# Reading a nanobody interface on NinG

An arginine on a helix of the Pseudomonas recombination protein NinG offers a binder both hydrogen bonds and a long side chain to lean against. The nanobody followed here begins with its CDR3 loop gathered around that residue.

Target sequence: MKRTPLQRKTPLTSGGPRRKRCPECRVMFTPARGSQVVCGEIECAIAYGRSEKGQASAKRALADVGRRDIKVRKEKLKSRADHMKDTQQAFNTWVRARDAELPCVSCSRHHQGKYDAGHYRTVGSNPALRFEPLNCHRQCSPCNTRLSGNIVNYRIELVKRIGAEAVEWLEGPHEAKKYTVDELKTMTAEYRAKTKELKKGEAA

Starting nanobody: EVQLVESGGGLVQAGGSLRLSCAASGSTFGITIEGWYRQAPGKQRVVVASITSSGYIHYSNSVKGRFTISRDNAKNTVYLQMNSLKPEDTAVYYCWLTDIYRGSYWGQGTQVTVSS

Modelled complex:
């Protein structure tokens, strides 16, 4: 086996690649790549990989890979969460448009202020009812946020609006429901279209 | 899809009566809120009366005791009997229907004119 050193062809002139000193064997070499820290000898590469400086460089590179992997996972979760948020906004907007001519479901007042799409059964305890039209009605923001949804008065008005049987159905058990991204996209488009149709009818 | 057809408007003297009808056609399911709004010239549209599929009735204060809303389920028609009409009742009257799953629908409007 013959390891011939690279031929020393020309002295470096102005503008040539800068020579480096190998930290392991201390021989001057011309880097083949800007990132090359050691000469081309395999023994020097092994010794650098075991050195304190080489270990710090490897740890930094591994940390960069780990950060990129976490970022990719976060973007996938964020994309799914963003679709859920889009569907919730489209559904809530449709509920407010559906109920635009009705007073607040829980206090029965016609407000000029902000309205929400208030849920009768909470989504946390009843995820299957998240996009159930029977479970969501136009509600003024004070009732929805500051009066704990005003549930007692909400129920009284719901029985009048949708009947006792529908309210009892809402109060019963509901199997868990998961939405795929495709289902959420379809629902978003559907509620946006429904809202546009309702707003055409309001043009009088 | 639901279509609403209004009838019964017109010109009447103060103190007189009119009966508005709103016939709904198309597929409706179960849970509805139906009624009448009116819009006087230059004014905002305001509620007049409503009736739910469970039979709950609401009237605006300006028409209580003079107007009666009713529903004929066999004809799928909502009526507004308007008695003791006043010039202030002059407006375009719109019927509307909200279906909990489908949303709201509006009639084309019918003119009611009460002359003094």
């Amino acid at each position: 086996m013959k390891r011939t050193p690279l031929q020393r062809k020309t002295p470096l002139t102005s503008g040539g690649p800068r020579r480096k000193r190998c930290p392991e064997c201390r021989v001057m070499f011309t880097p083949a790549r800007g990132s090359q820290v050691v000469c081309g000898e395999i023994e020097c590469a092994i010794a650098y990989g075991r050195s304190e400086k080489g270990q710090a460089s490897a740890k930094r590179a591994l940390a960069d890979v780990g950060r990129r992997d976490i970022k990719v996972r976060k973007e996938k979760l964020k994309s799914r969460a963003d679709h859920m948020k889009d569907t919730q906004q489209a559904f809530n907007t449709w509920v407010r448009a559906r109920d635009a001519e009705l007073p607040c479901v829980s206090c029965s007042r016609h407000h000029q202020g902000k309205y929400d799409a208030g849920h009768y059964r909470t989504v946390g305890s009843n995820p299957a009812l998240r996009f159930e039209p029977l479970n969501c009605h136009r509600q003024c923001s004070p009732c929805n946020t500051r009066l704990s949804g005003n549930i007692v008065n909400y129920r009284i008005e719901l029985v009048k609006r949708i009947g006792a049987e529908a309210v009892e159905w809402l109060e019963g058990p509901h199997e868990a429901k998961k939405y795929t991204v495709d289902e959420l996209k379809t629902m978003t488009a559907e509620y946006r279209a429904k809202t546009k149709e309702l707003k055409k009818g309001e043009a009088a | 899809e639901v279509q609403l057809v209004e009838s019964g408007g017109g010109l009447v003297q103060a103190g007189g009566s009119l009966r508005l009808s709103c016939a709904a056609s198309g597929s409706t399911f179960g849970i509805t809120i139906e009624g009448w709004y009116r819009q006087a010239p230059g004014k905002q549209r305001v509620v007049v009366a409503s009736i739910t599929s469970s039979g709950y009735i609401h009237y605006s204060n300006s028409v209580k005791g003079r107007f009666t809303i009713s529903r004929d389920n066999a004809k799928n028609t909502v009526y507004l009997q308007m008695n003791s009409l006043k010039p202030e009742d002059t407006a375009v009257y719109y019927c509307w229907l909200t279906d909990i799953y489908r949303g709201s629908y509006w009639g084309q409007g019918t003119q009611v004119t009460v002359s003094s």

All structures and binding effects here are model predictions, and experiments might show otherwise. Numbering runs sequentially along each chain rather than by an antibody scheme.

The arginine is target R98. Nearby, target P133, L134 and I162 form a nonpolar patch, while CDR2 meets target K160 and the framework meets target E101. Each mutant is built on and compared with the baseline, the best design so far.

## The CDR2 edge and CDR3 around target R98

The S54Q/D99Y mutant underperforms in silico. Binder S54 hydrogen-bonds to the backbone of target K160, whereas Q54 lies against target M187 in a different pose. Binder D99 grazes target R98, and Y99 finds no lasting partner. Losing the short serine's bond may matter, but the two edits cannot be separated.

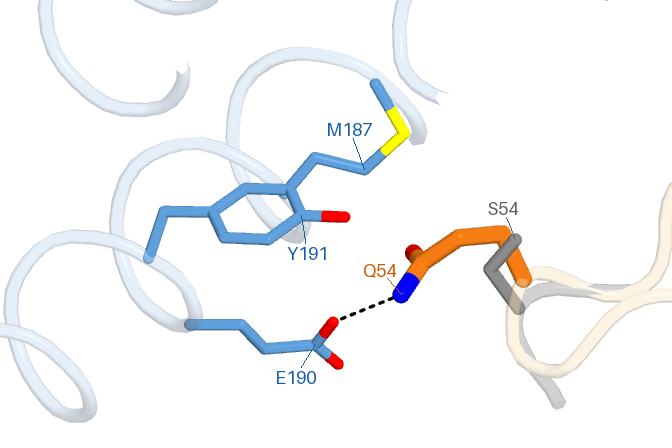
S54Q near target M187, E190 and Y191, with the old side chain in gray, the new one in orange and target residues in blue. Each close-up shows one of several predicted models, with close polar atoms joined by dashes; the text follows the consensus of the predictions, so the two can differ.

With G103V, the modelled interface deteriorates sharply. Binder G103 lightly touches target W94, R98 and L198, and the mutant has no reliable placement. Glycine may be needed for its small size or for backbone angles that valine adopts poorly.

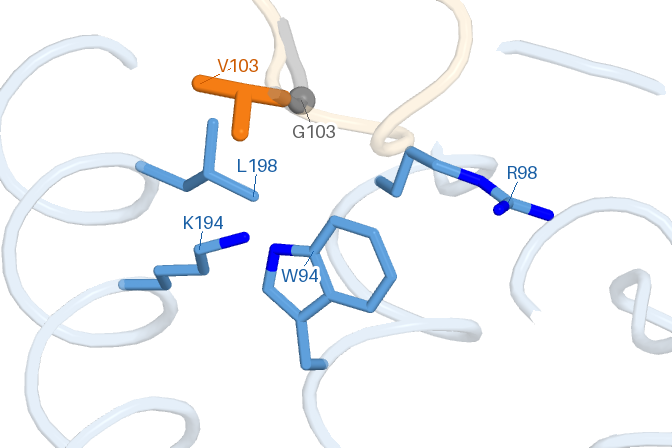
G103V overlaid on the baseline pose, beside target W94, R98, K194 and L198.

I100R falls far below the baseline in silico. Binder I100 hydrogen-bonds through its backbone to target R98 and nestles against R98, P133, L134 and I162. With arginine, no convincing pose emerges, plausibly because a positive charge suits neither the nonpolar patch nor the neighbouring arginine.

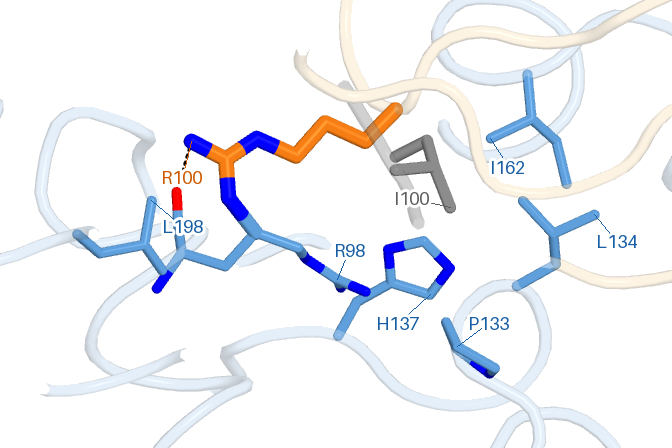
I100R among target R98, P133, L134 and I162.

D99Q also underperforms badly in silico. Binder D99 only brushes target R98, yet glutamine leaves the nanobody's position uncertain. The contacts do not explain so large a loss.

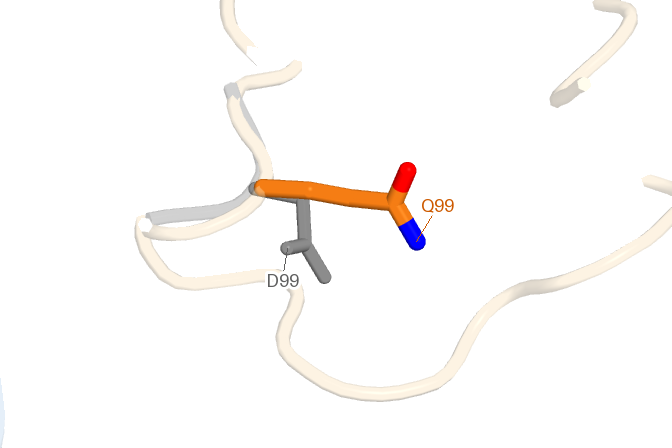
D99Q overlaid on the baseline pose, with no target residue close enough to draw.

## The patch around target P133 and L134

Y101R/G103R makes the modelled interface much worse. Binder Y101 rests on target E132, P133 and L134, hydrogen-bonds to E132, and makes a backbone bond with target K194. The mutant cannot be placed with confidence. Replacing the ring with a flexible cation could be responsible, as could crowding at binder position 103.

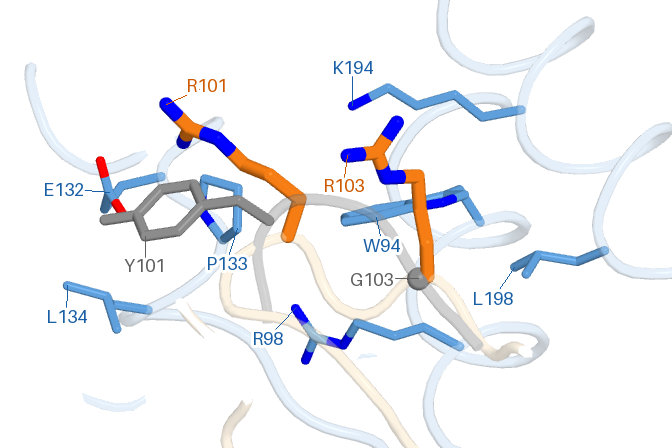
Y101R/G103R overlaid on the baseline pose, near target W94, R98, E132, P133 and L134.

The I31T/Y101F mutant underperforms by a wide margin in silico. Binder I31, in CDR1, leans on target I162, and threonine is smaller and more polar. Phenylalanine meanwhile lacks the hydroxyl that can bond to target E132. No dependable pose results, and this pair alone cannot show which edit is responsible.

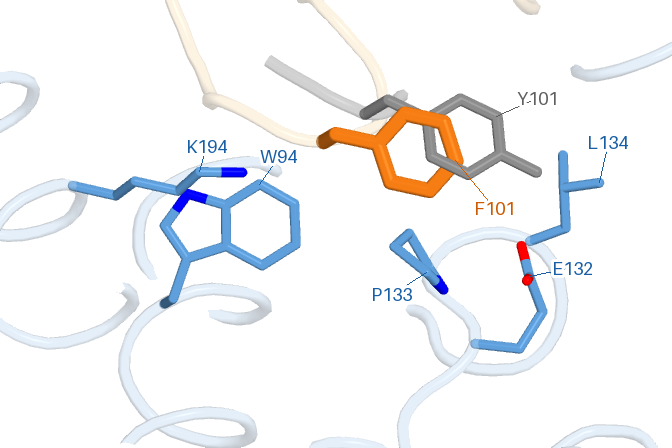
Y101F from the double mutant, overlaid on the baseline pose near target E132, P133 and L134.

Y101F alone outperforms the starting design in silico and becomes the baseline. Binder F101 gives up target E132 but keeps P133, L134 and the backbone bond to K194, and adds target I46. The pose shifts, bringing binder F29 onto target Y48 and G49, and binder E34 into a salt bridge with target R33. These gains may outweigh the lost hydrogen bond. The result also points to I31T as the damaging edit in the previous pair.

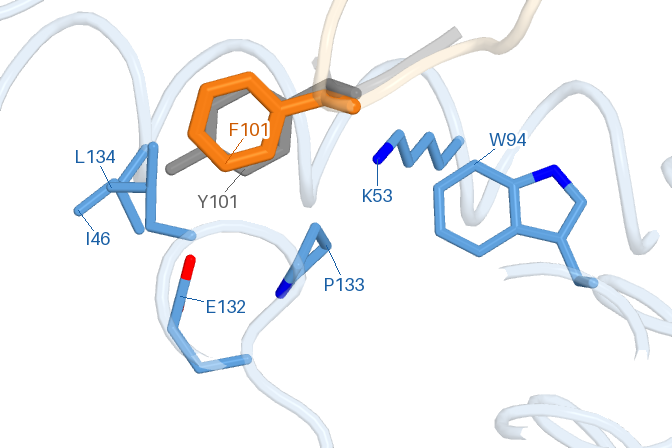
Y101F beside target I46, E132, P133 and L134.

On this baseline, I31L causes a steep deterioration of the modelled interface. Binder I31 now touches both target L134 and I162, while the leucine mutant has no trustworthy pose. Leucine preserves the nonpolar character and threonine the branching near the backbone, so their shared failure suggests that the site needs isoleucine's particular shape.

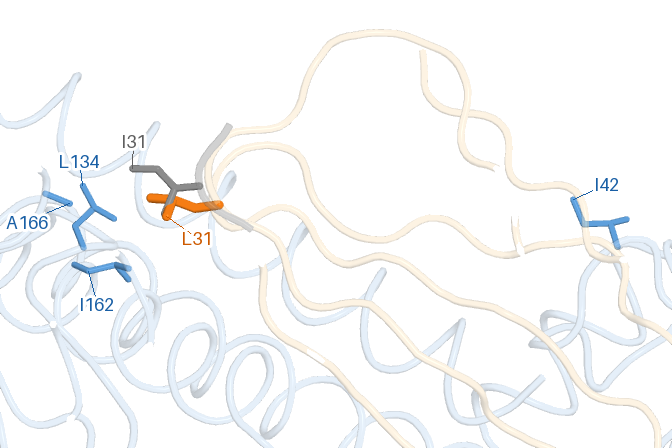
I31L near target I42, L134, I162 and A166.

S54Y/F101Q fares far worse than the baseline in silico. Glutamine removes the binder's ring from target P133 and L134, and tyrosine adds bulk where serine bonds to the backbone of target K160. Either could explain why the complex is no longer confidently modelled.

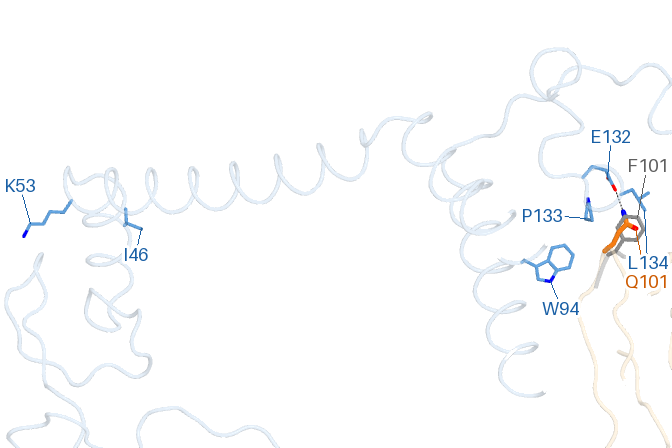
F101Q beside target I46, E132, P133 and L134.

## CDR1 and the flanks of the site

With F29M/Y56E, the modelled interface deteriorates greatly. Binder F29 lies against target Y48, G49 and E52, but M29 holds no stable contact. Binder E56 keeps the tyrosine's contact with target K160 and adds a salt bridge to it.

As the pose shifts, binder T32, S53 and S54 gain contacts around target K160 and R161. However, binder I31, E34 and F101 lose target I162, R33 and I46, respectively. A new charge pair apparently need not repay losses elsewhere.

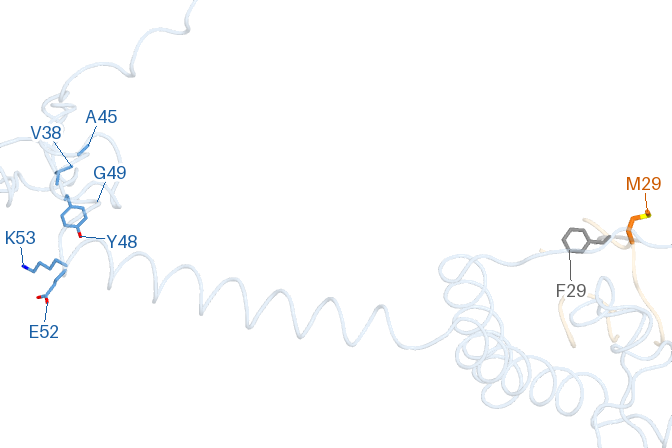
F29M near target A45, Y48, G49 and E52.

G30R/T98V heavily underperforms in silico. Binder G30 has no consistent partner, binder T98 sits against target R98, and the mutant yields no credible pose. Valine keeps threonine's shape but loses its polarity, while arginine adds bulk and charge to CDR1. The effect of each remains unresolved.

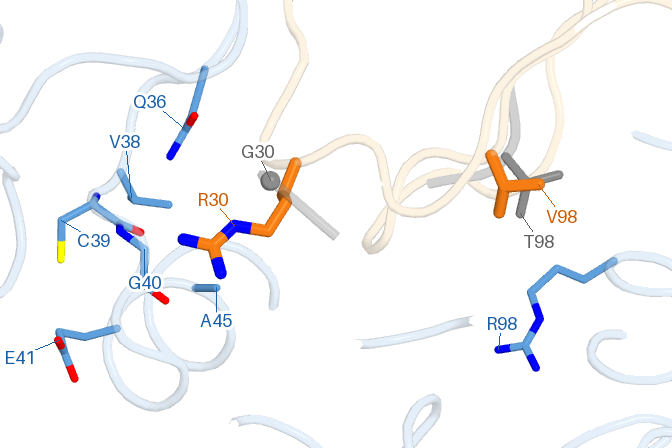
G30R/T98V overlaid on the baseline pose, with target V38, C39, E41 and R98.

## CDR3 along target W94 and R98, and the CDR2 turn

R102L improves the modelled interface and joins Y101F in the baseline. Binder R102 forms a salt bridge with target E52, whereas the leucine just skims target W94 and K194. In the shifted pose, binder W96 gains contact with target L102, while binder F29 leaves target Y48 and G49 and binder E34 loses its salt bridge. Those outlying contacts seem dispensable, though the contact changes do not clearly explain the gain.

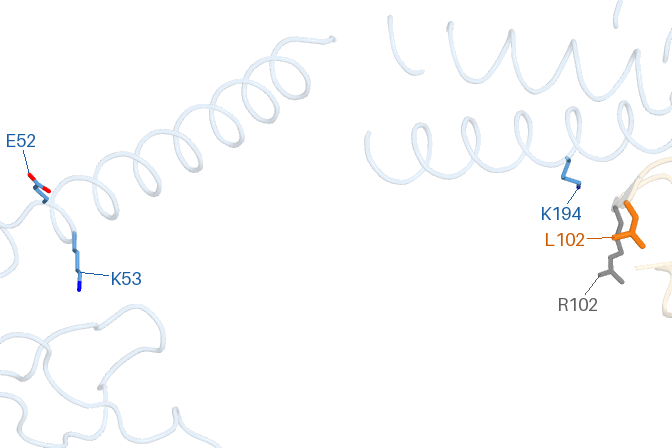
R102L near target E52, K53 and K194.

I100R, made on the new baseline, again underperforms severely in silico. Binder I100 here touches target R98, L134, H137 and I162, and arginine once more leaves the pose in doubt. The same result in two backgrounds strengthens the inference that this spot rejects a long, charged side chain.

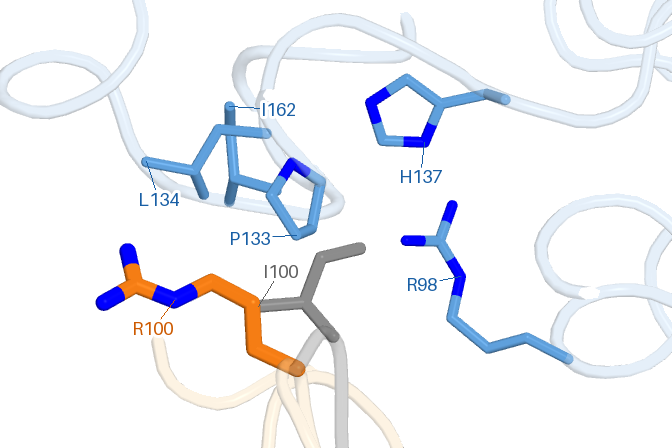
I100R overlaid on the baseline pose, among target R98, L134, H137 and I162.

Under L102F/G103S, the modelled interface deteriorates drastically. Binder L102 and G103 make only glancing contacts around target W94, and enlarging both gives no reliable complex. This fits a need for glycine at position 103, although the phenylalanine may contribute.

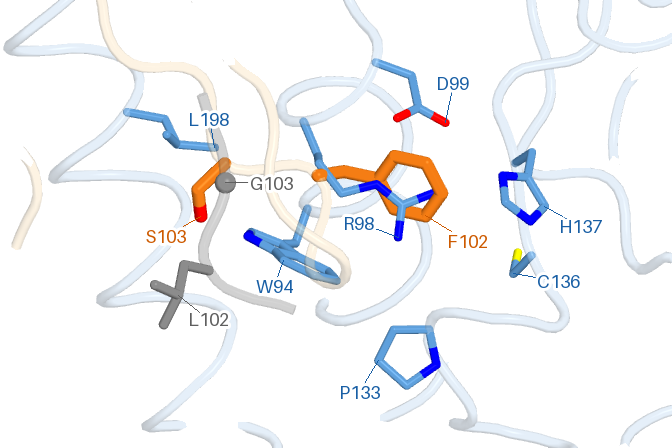
L102F/G103S overlaid on the baseline pose, near target W94, R98, P133 and L198.

The S53D/G103V mutant trails the baseline by a long way in silico. Binder S53 is in faint contact with target R161, so aspartate might have paired with it, but no assured pose appears. G103V was already damaging alone, so little can be learned about S53D.

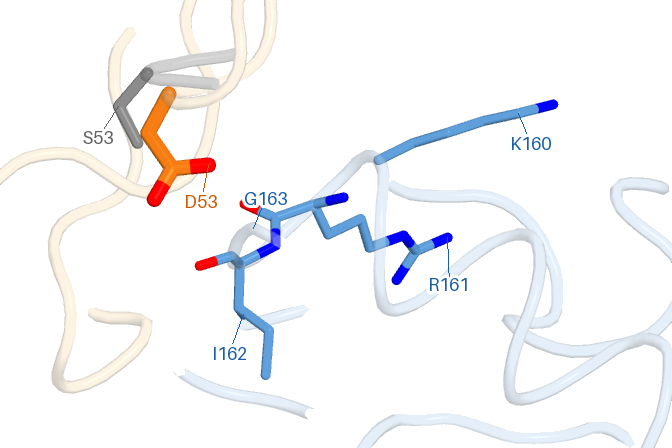
S53D overlaid on the baseline pose, beside target K160, R161, I162 and G163.

T98N/F101Y outperforms the baseline in silico, and both edits are kept. Where binder T98 simply rests against target R98, N98 hydrogen-bonds to its backbone. The restored binder Y101 regains its bond to target E132 while retaining P133, L134 and K194. The pose shifts, moving binder I100 onto target P133 and away from H137 and I162. Both added hydrogen bonds plausibly help, but neither edit is tested alone on this baseline.

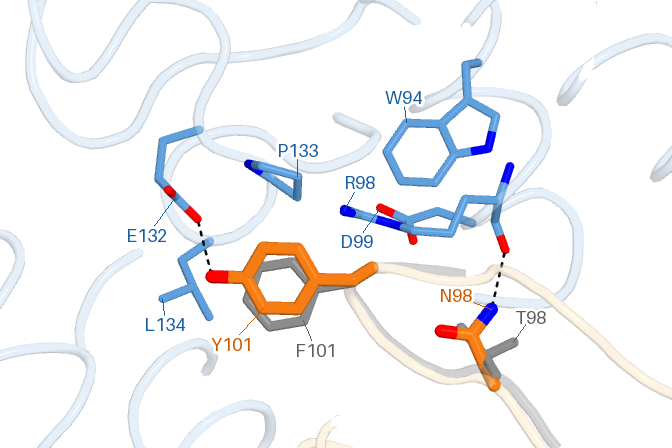
T98N/F101Y among target W94, R98, E132, P133 and L134.

## The whole interface

This last mutant is the best design overall. It far outperforms the start in silico, with a confidently predicted interface. Because position 101 returns to tyrosine, its net edits are T98N/R102L.

Final nanobody: EVQLVESGGGLVQAGGSLRLSCAASGSTFGITIEGWYRQAPGKQRVVVASITSSGYIHYSNSVKGRFTISRDNAKNTVYLQMNSLKPEDTAVYYCWLNDIYLGSYWGQGTQVTVSS

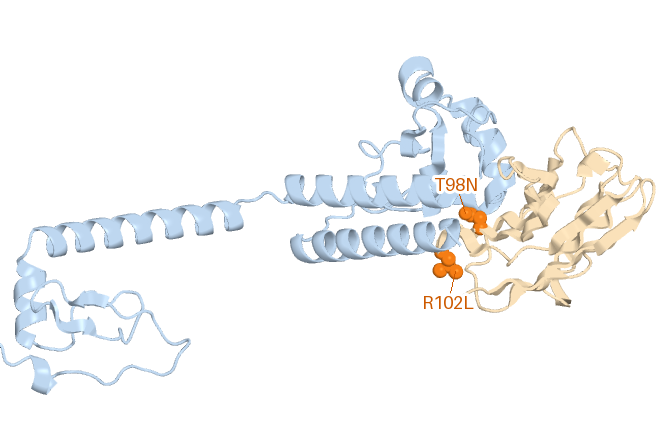
The final complex, with the target in pale blue, the binder in pale orange and the side chains from T98N/R102L as orange spheres.

The predictions favor a binder whose CDR3 combines nonpolar packing with well-placed hydrogen bonds. That means isoleucine at 100 and an aromatic ring at 101 over target P133 and L134. The best combination has binder N98 bonding to the backbone of target R98 and binder Y101 bonding to target E132, followed by leucine at 102 and glycine at 103.

Around this core, binder I31 covers target L134 and I162, and the small polar binder residues T52 and S54 bond to the backbone of target K160, with binder Y56 alongside. Binder I33, Y37, W96 and W106 cover target E101 and L102, though no edit tests them.

The predictions disfavor arginine at binder position 100, valine at 103, leucine or threonine at 31, and glutamine in place of D99. Larger residues at 54 and nonaromatic ones at 101 also look unfavorable, though that evidence comes only from paired edits.